# Mutating a minibinder against a jacalin-type lectin domain

A tryptophan on a loop is the landmark of this binding site, which otherwise consists mostly of β-strands. The target is a jacalin-type lectin domain-containing protein from Fagaceae, and its partner is a 92-residue minibinder. All structures and outcomes here come from computational prediction, and none has been confirmed by experiment.

Target sequence: MEEFLTVGLWGGEGGDRWSFVENNGGIIGMEIVHGSGIDSISFKCGDEYGVLQHSRKVGGTGGTKTDKIKLEVSKEFLVCIAGFCGPVKGSNSFKALRCITFYKNKAKYGPYGVEIGHAFTSSVASGKVVGFHGRSGVYLDAIGVHMEYF

Starting binder: MIRVELVIPFPEIKSLKDGQELELRVEDDDGVELVIKVRKDGDKITLNFQYSADGETQTSTVTLKKKKDKPIVLKQVAEINGKKFEVEVVIR

Backbone model:
């Protein structure tokens, strides 16, 4: 039996709850749409050979920049996320995820979005990200991780 | 900066009844505060981290089930308005 940890959330309380876990770290890529915050993330989920099987999008349809991340199956996995969360345009009380960085061992993808608000880092001394959870609507309101502890 | 290293004996967590919590609170002279609360619901352990500075608060939650005898090491880093928190919790 694997030991799982669920860590989070970072962001705000708007939007609707979502959660998923991909077996064997089957996240093979991500497409991040962002601007003044994180508008959406499309998680690319593949099989053991790295062949794309499905995509899962969280968030909305806005944003001005698109960045793509590819993870080499069986050789690369995420170990933590870091970012910023805080108020967004139009409300000093409406918080959301403003910025996210994805970490591999000694390498990173990001930052994406804007580094405004409260900084956070998820970390577990020995583990890998096997899924994500959060809240989303017009934006990616909040995010956290599901971890497999080694 | 608040830097906390906390070791929690797993038997102490196992002895918690529903509704009981273990709590650690650390505060400096400037009102920078960390509160860690630990509770159990069946075999699920929940740790809640509350980081506060300058009247602002950030929280995160870790939920887990401890199945192996080896220690679980949790590390979190947070920052509010330039005030940093480095937290390590070991469950053994």
């Amino acid at each position: 039996m694997e030991e799982f940890l669920t860590v989070g959330l970072w962001g705000g309380e708007g939007g609707d709850r979502w959660s998923f876990v991909e077996n064997n770290g089957g996240i093979i890529g991500m497409e991040i749409v962002h601007g003044s915050g994180i508008d959406s993330i499309s998680f690319k989920c593949g099989d053991e050979y790295g062949v794309l099987q499905h995509s899962r999008k969280v968030g909305g349809t806005g944003g001005t920049k698109t960045d793509k991340i590819k993870l080499e199956v069986s050789k690369e996995f995420l170990v933590c996320i870091a970012g910023f969360c805080g108020p967004v345009k139009g409300s000093n009380s409406f918080k959301a995820l403003r910025c996210i960085t994805f970490y591999k061992n000694k390498a990173k993808y990001g930052p994406y979005g804007v580094e405004i608000g409260h900084a956070f880092t998820s970390s577990v001394a020995s583990g890998k990200v096997v899924g994500f959870h959060g809240r989303s609507g017009v934006y990616l309101d909040a995010i956290g991780v599901h971890m497999e502890y080694f | 900066m608040i830097r906390v290293e906390l070791v929690i004996p797993f038997p102490e967590i196992k002895s918690l009844k529903d509704g009981q919590e273990l709590e650690l609170r650390v505060e400096d002279d400037d009102g920078v505060e960390l509160v860690i609360k630990v509770r159990k619901d069946g075999d699920k352990i929940t740790l809640n981290f509350q980081y506060s500075a300058d009247g602002e608060t950030q929280t995160s939650t870790v939920t887990l089930k401890k199945k192996k005898d080896k220690p679980i090491v949790l590390k979190q880093v947070a920052e509010i308005n330039g005030k940093k928190f480095e937290v390590e919790v070991v469950i053994r």

Binder strand 5 pairs with the backbone of target T6 and G8, while strand 6 pairs with target A119, T121 and S123. The loop between them reaches target E3, Y149 and F150. Each design is made from the template, the best binder so far, and compared with it. Residues belong to the binder unless marked as the target's.

## S60R+T61G+E79W

The predicted verdict on S60R+T61G+E79W is a greatly impaired binder. In the template, S60 rests against the landmark, target W10, while T61 and E79 pair with the backbones of target G8 and A119. The variant has no reliable placement. Larger side chains may crowd the interface, and glycine may loosen strand 5, but these effects cannot be separated.

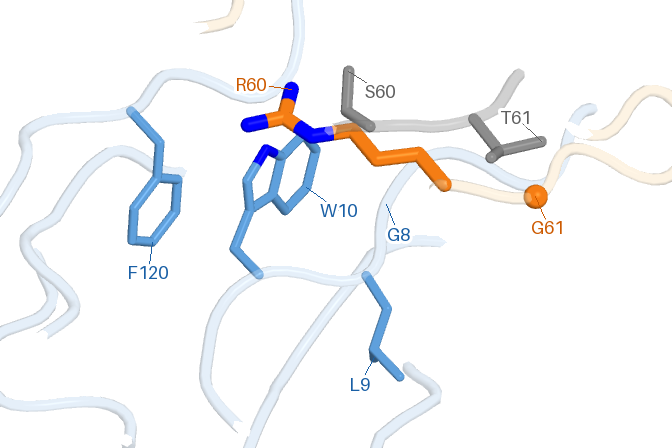
S60R and T61G near target G8, L9, W10 and F120, with old side chains gray, new ones orange and target residues blue. Throughout, dashed lines are the polar contacts of just the one model drawn; the text follows the consensus of the predictions, so the two can differ.

## T61L+T63S

The computed effect of T61L+T63S on binding is unfavorable. Both strand 5 positions keep their backbone hydrogen bonds, to target G8 and T6, but K75 on strand 6 loses its pairing with target S123. The local contacts do not explain that distant loss.

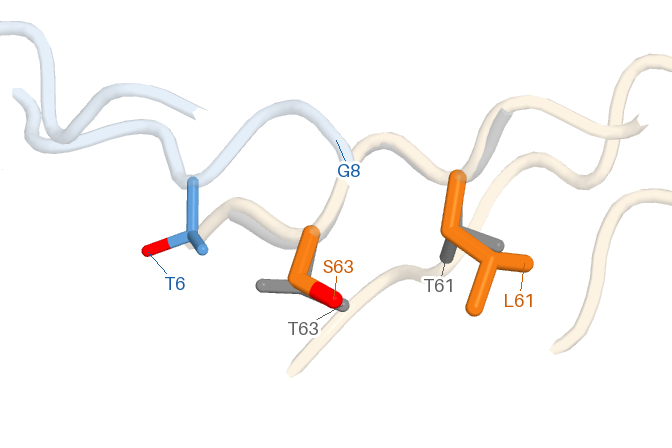
T61L and T63S beside target G8 and T6.

## K67R+K70E+E79D

With K67R+K70E+E79D, predicted target engagement falls far below the template's. Before mutation, K67 bonds through its backbone to target E3, K70 bonds to the backbone of target F150, and E79 pairs with target A119. No dependable complex emerges afterward. Reversing the charge at 70, near the end of the target chain, is one possible cause.

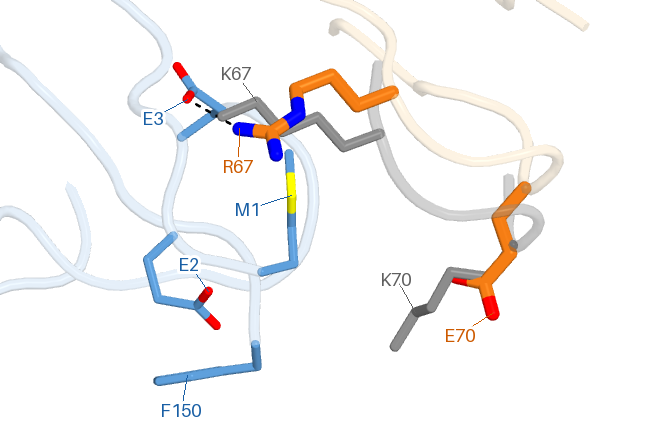
K67R and K70E with target M1, E2, E3 and F150.

## E56S+V62E+Q76L

E56S+V62E+Q76L is modelled as a much poorer binder. In the template, E56 hydrogen-bonds to target H118, V62 lies against target V7, and Q76 grazes target V7, T121 and S123. The variant's position is uncertain. Burying a carboxylate against a hydrophobic residue is costly, which makes V62E a plausible, though unisolated, cause.

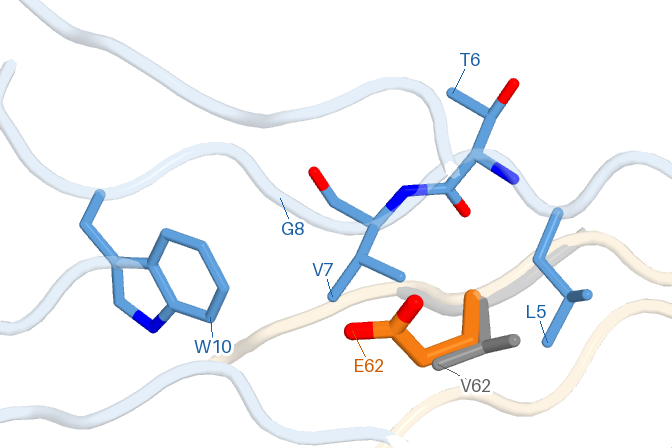
V62E, laid onto the template's pose, near target L5, V7 and W10.

## S60Q+K75Q

For S60Q+K75Q, the expected effect on binding is strongly unfavorable. Q60 keeps the serine's contact with target W10, adds a hydrogen bond to it and reaches target V7. On strand 6, however, Q75 retains a hydrogen bond to target S123 without the backbone pairing, and V77 loses its pairing with target T121. The side-chain gains apparently cannot repay the disturbed strand.

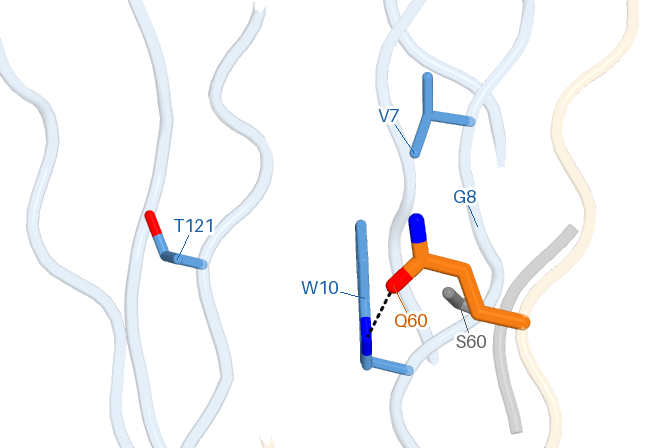
S60Q among target V7, G8, W10 and T121.

## E56A+L74K

Modelled engagement is sharply reduced by E56A+L74K. Alanine removes the group that hydrogen-bonds to target H118, and lysine puts a charge on strand 6 where L74 lightly brushes target L5. The variant finds no convincing fit. Losing the leucine might disturb the binder's own fold as well as the interface.

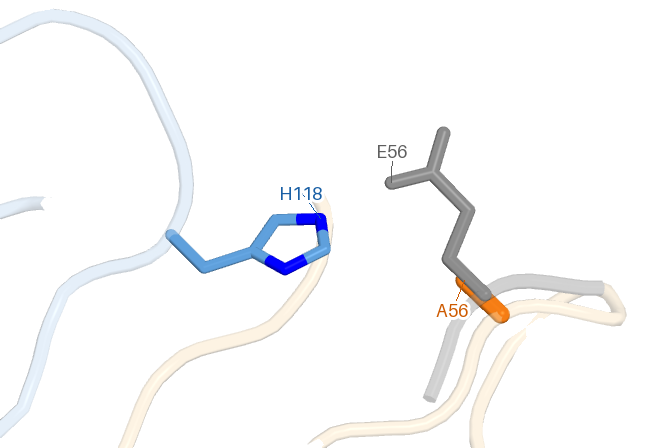
E56A, laid onto the template's pose, beside target H118.

## V62H+L64F

The prediction for V62H+L64F is a severely impaired binder. V62 and L64, on strand 5, originally sit against target V7 and L5, and with rings in their place the binder cannot be positioned reliably. This patch may prefer aliphatic side chains, although either mutation could be responsible.

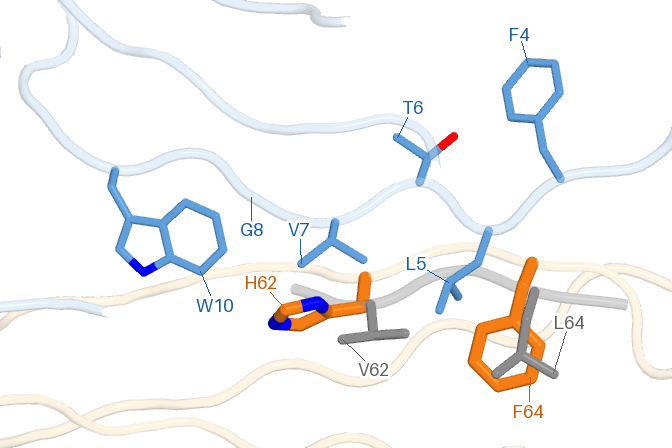
V62H and L64F opposite target F4 through G8 and W10.

## E56L+Q58E+K67P

E56L+Q58E+K67P has an unfavorable predicted effect on binding. L56 still touches target H118 but cannot hydrogen-bond through its side chain. E58 trades contacts with target W10 and A119 for a salt bridge to target K95 and a hydrogen bond to target H118, while Y51 meets target W10. P67 leaves target E3 for target Y149, and K68 also loses target E3. These losses may outweigh the new salt bridge.

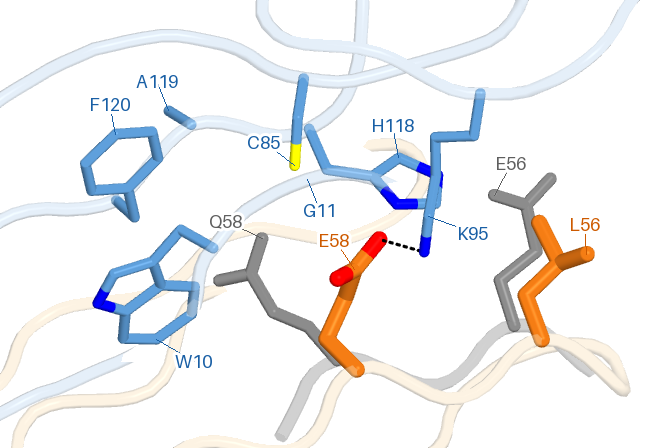
Q58E and E56L near target W10, K95, H118 and A119.

## T59I+K68F+L74M

Relative to the template, T59I+K68F+L74M greatly reduces computed engagement. I59 and M74, like their predecessors, only skim the target. F68 gives up the lysine's contacts with target E3 and finds no stable replacement. The backbone bonds from K67 to target E3 and V73 to target Y149 also vanish, and D69 approaches target E3. A shifted loop that brings like charges together could explain the decline.

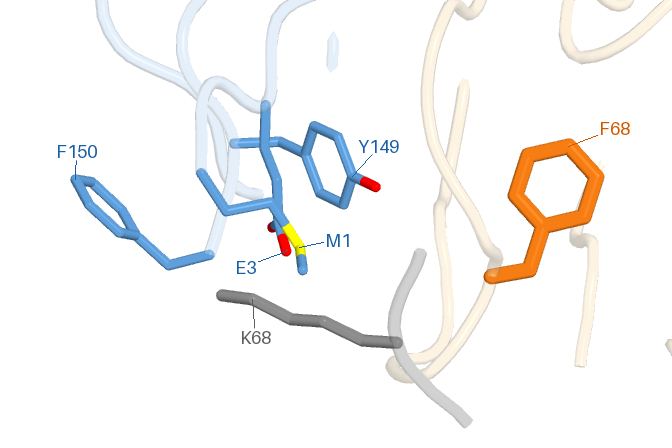
K68F with target M1, E3, Y149 and F150.

## E79H+K84Q

The computed verdict on E79H+K84Q is a much weaker binder. H79 preserves the backbone pairing with target A119 and adds packing there, while position 84, on strand 7, makes no lasting target contact with either residue. Yet E56 stops resting on target H118, and Q58 loses its bond to the backbone of target A119. The histidine may be unsettling its neighbors.

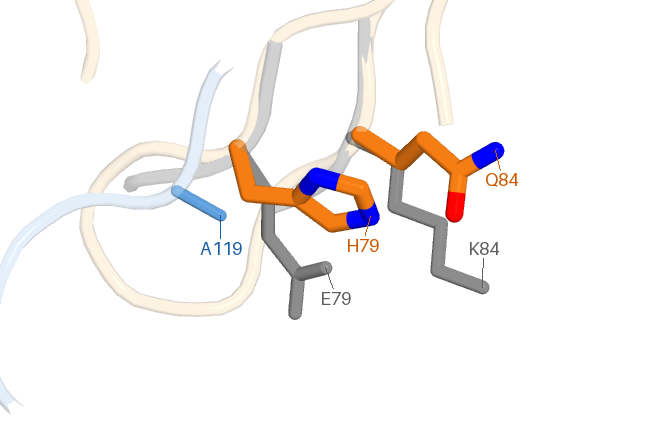
E79H and K84Q, shown with target A119.

## Q58H+P71A+V77T

The predicted effect of Q58H+P71A+V77T on binding is roughly null. H58 stays against target W10 but drops the bond to target A119, and both A71 and V73 lack the former backbone bonds to target Y149. T77 keeps its strand pairing and adds hydrogen bonding to target T121, while Q76 settles against target S122. Gains and losses seem to cancel, and the starting binder remains the template.

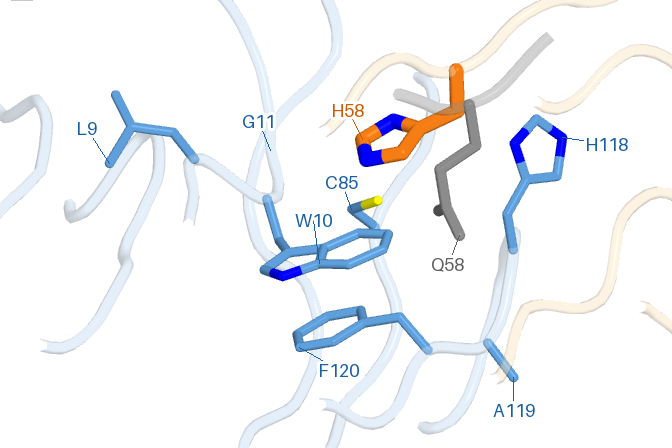
Q58H near target W10, H118 and A119.

## I72H+V77S+I80H

Expected engagement with I72H+V77S+I80H is far below the template's. These strand 6 positions keep their respective contacts with target Y149, T121 and H118, and H80 adds a bond to the backbone of target G117. S77 does not reproduce threonine's extra bonding. Elsewhere, Q58 loses its hydrogen bond to target A119, and K67 and K68 lose theirs to target E3, so the cost may be indirect.

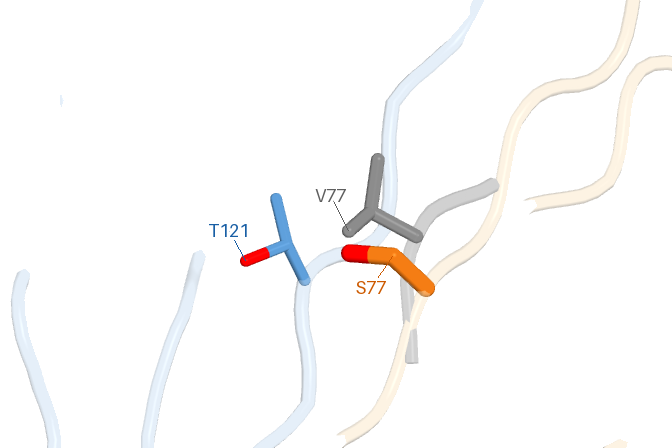
V77S beside target T121.

## E56D+T61S

E56D+T61S is predicted to be an improved binder. The shorter D56 remains against target H118 without the former hydrogen bond. S61 keeps its pairing with target G8 and also bonds to that backbone through its hydroxyl, while neighboring V62 gains contact with target L5. Serine may let strand 5 sit more snugly, though neither mutation is tested alone. Both are carried forward as the new template.

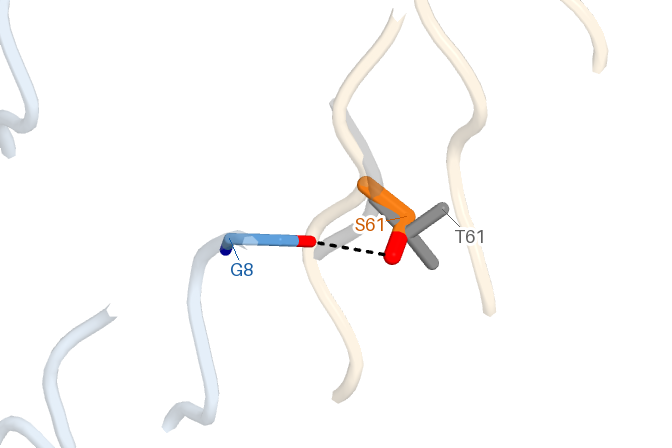
T61S beside target G8.

## K67E+I72L+V77T

The modelled effect of K67E+I72L+V77T on binding is favorable. E67 gives up contact with target M1 and only grazes target E3, but K66 now forms a salt bridge to that glutamate. L72 reaches target V124 as well as target Y149. T77, branched like valine but bearing a hydroxyl, again adds hydrogen bonding to target T121. Y51 and Q58 gain contacts with target W10 and H118 respectively, while P71 and V73 lose their bonds to target Y149.

Because V77T also appears in a neutral design, it cannot take sole credit. All three mutations join the template.

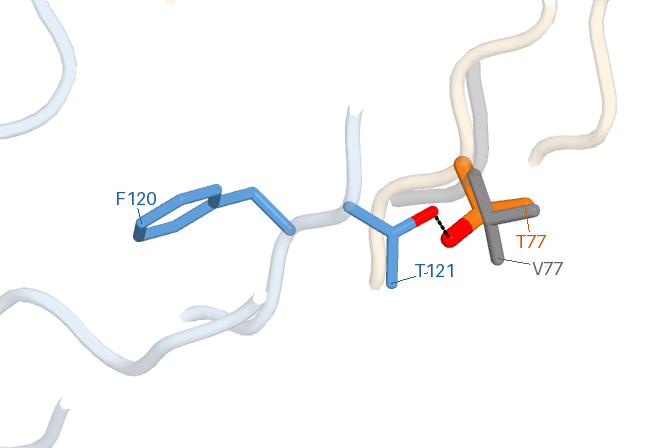
V77T with target F120 and T121.

## E67Y+K75M+A78L

E67Y+K75M+A78L reduces predicted engagement relative to the new template. Y67 remains peripheral. M75 keeps its pairing with target S123 and adds contact with target A125, and L78 presses on target F120, which alanine only brushes. L64 and K65 also gain contacts, with target Y149 and F4. However, Y51 leaves target W10, and Q58 loses target H118 and A119. Added bulk on strand 6 may displace this cluster.

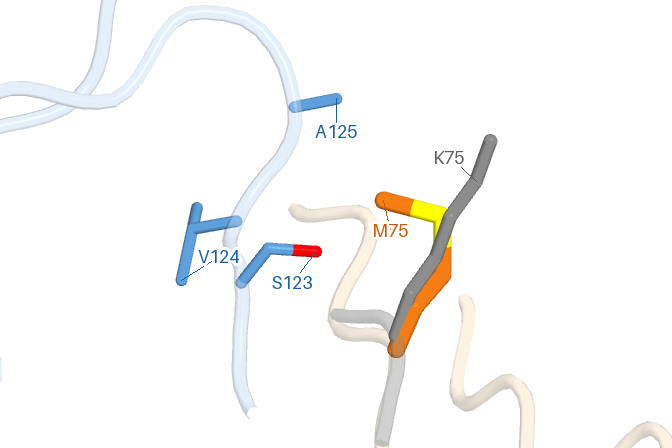
K75M alongside target S123, V124 and A125.

## What the target wants

The best design overall carries E56D+T61S+K67E+I72L+V77T. Its interface is modelled with confidence, and its predicted binding is far better than that of the starting binder.

Its sequence: MIRVELVIPFPEIKSLKDGQELELRVEDDDGVELVIKVRKDGDKITLNFQYSADGDTQTSSVTLKKEKDKPLVLKQTAEINGKKFEVEVVIR

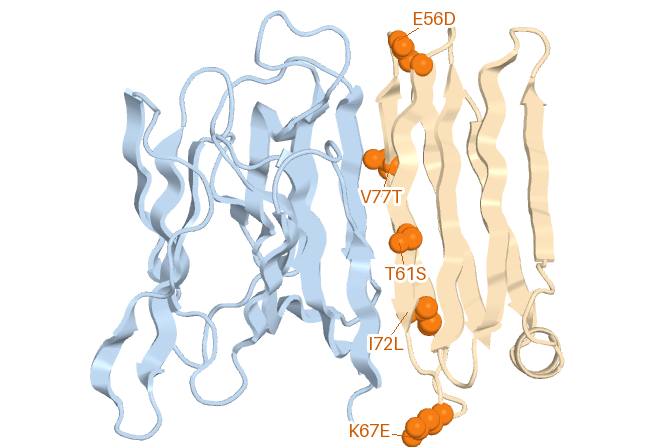
The whole final complex, with the target pale blue, the binder pale orange and side chains that differ from the start as orange spheres.

The predictions favor intact strand pairing: positions 61 and 63 with target G8 and T6, and positions 73, 75, 77 and 79 with target A125, S123, T121 and A119. Small hydroxyl side chains, serine at 61 and threonine at 77, supplement these bonds. Aliphatic residues suit 62 and 64, by target L5 and V7, and leucine suits 72, by target V124 and Y149.

Around target W10 and H118, the favored arrangement combines aromatic Y51, polar Q58 and Q76, short D56 and S60, and hydrophobic I80. In the loop, lysines at 66 and 68 engage target E3.

The predictions disfavor combinations that put charge or rings at 62, or that gain local contacts while sacrificing strand pairing, the hold of K68 on target E3, or the contacts of Q58. Since every design changes several residues, these preferences are best treated as belonging to combinations.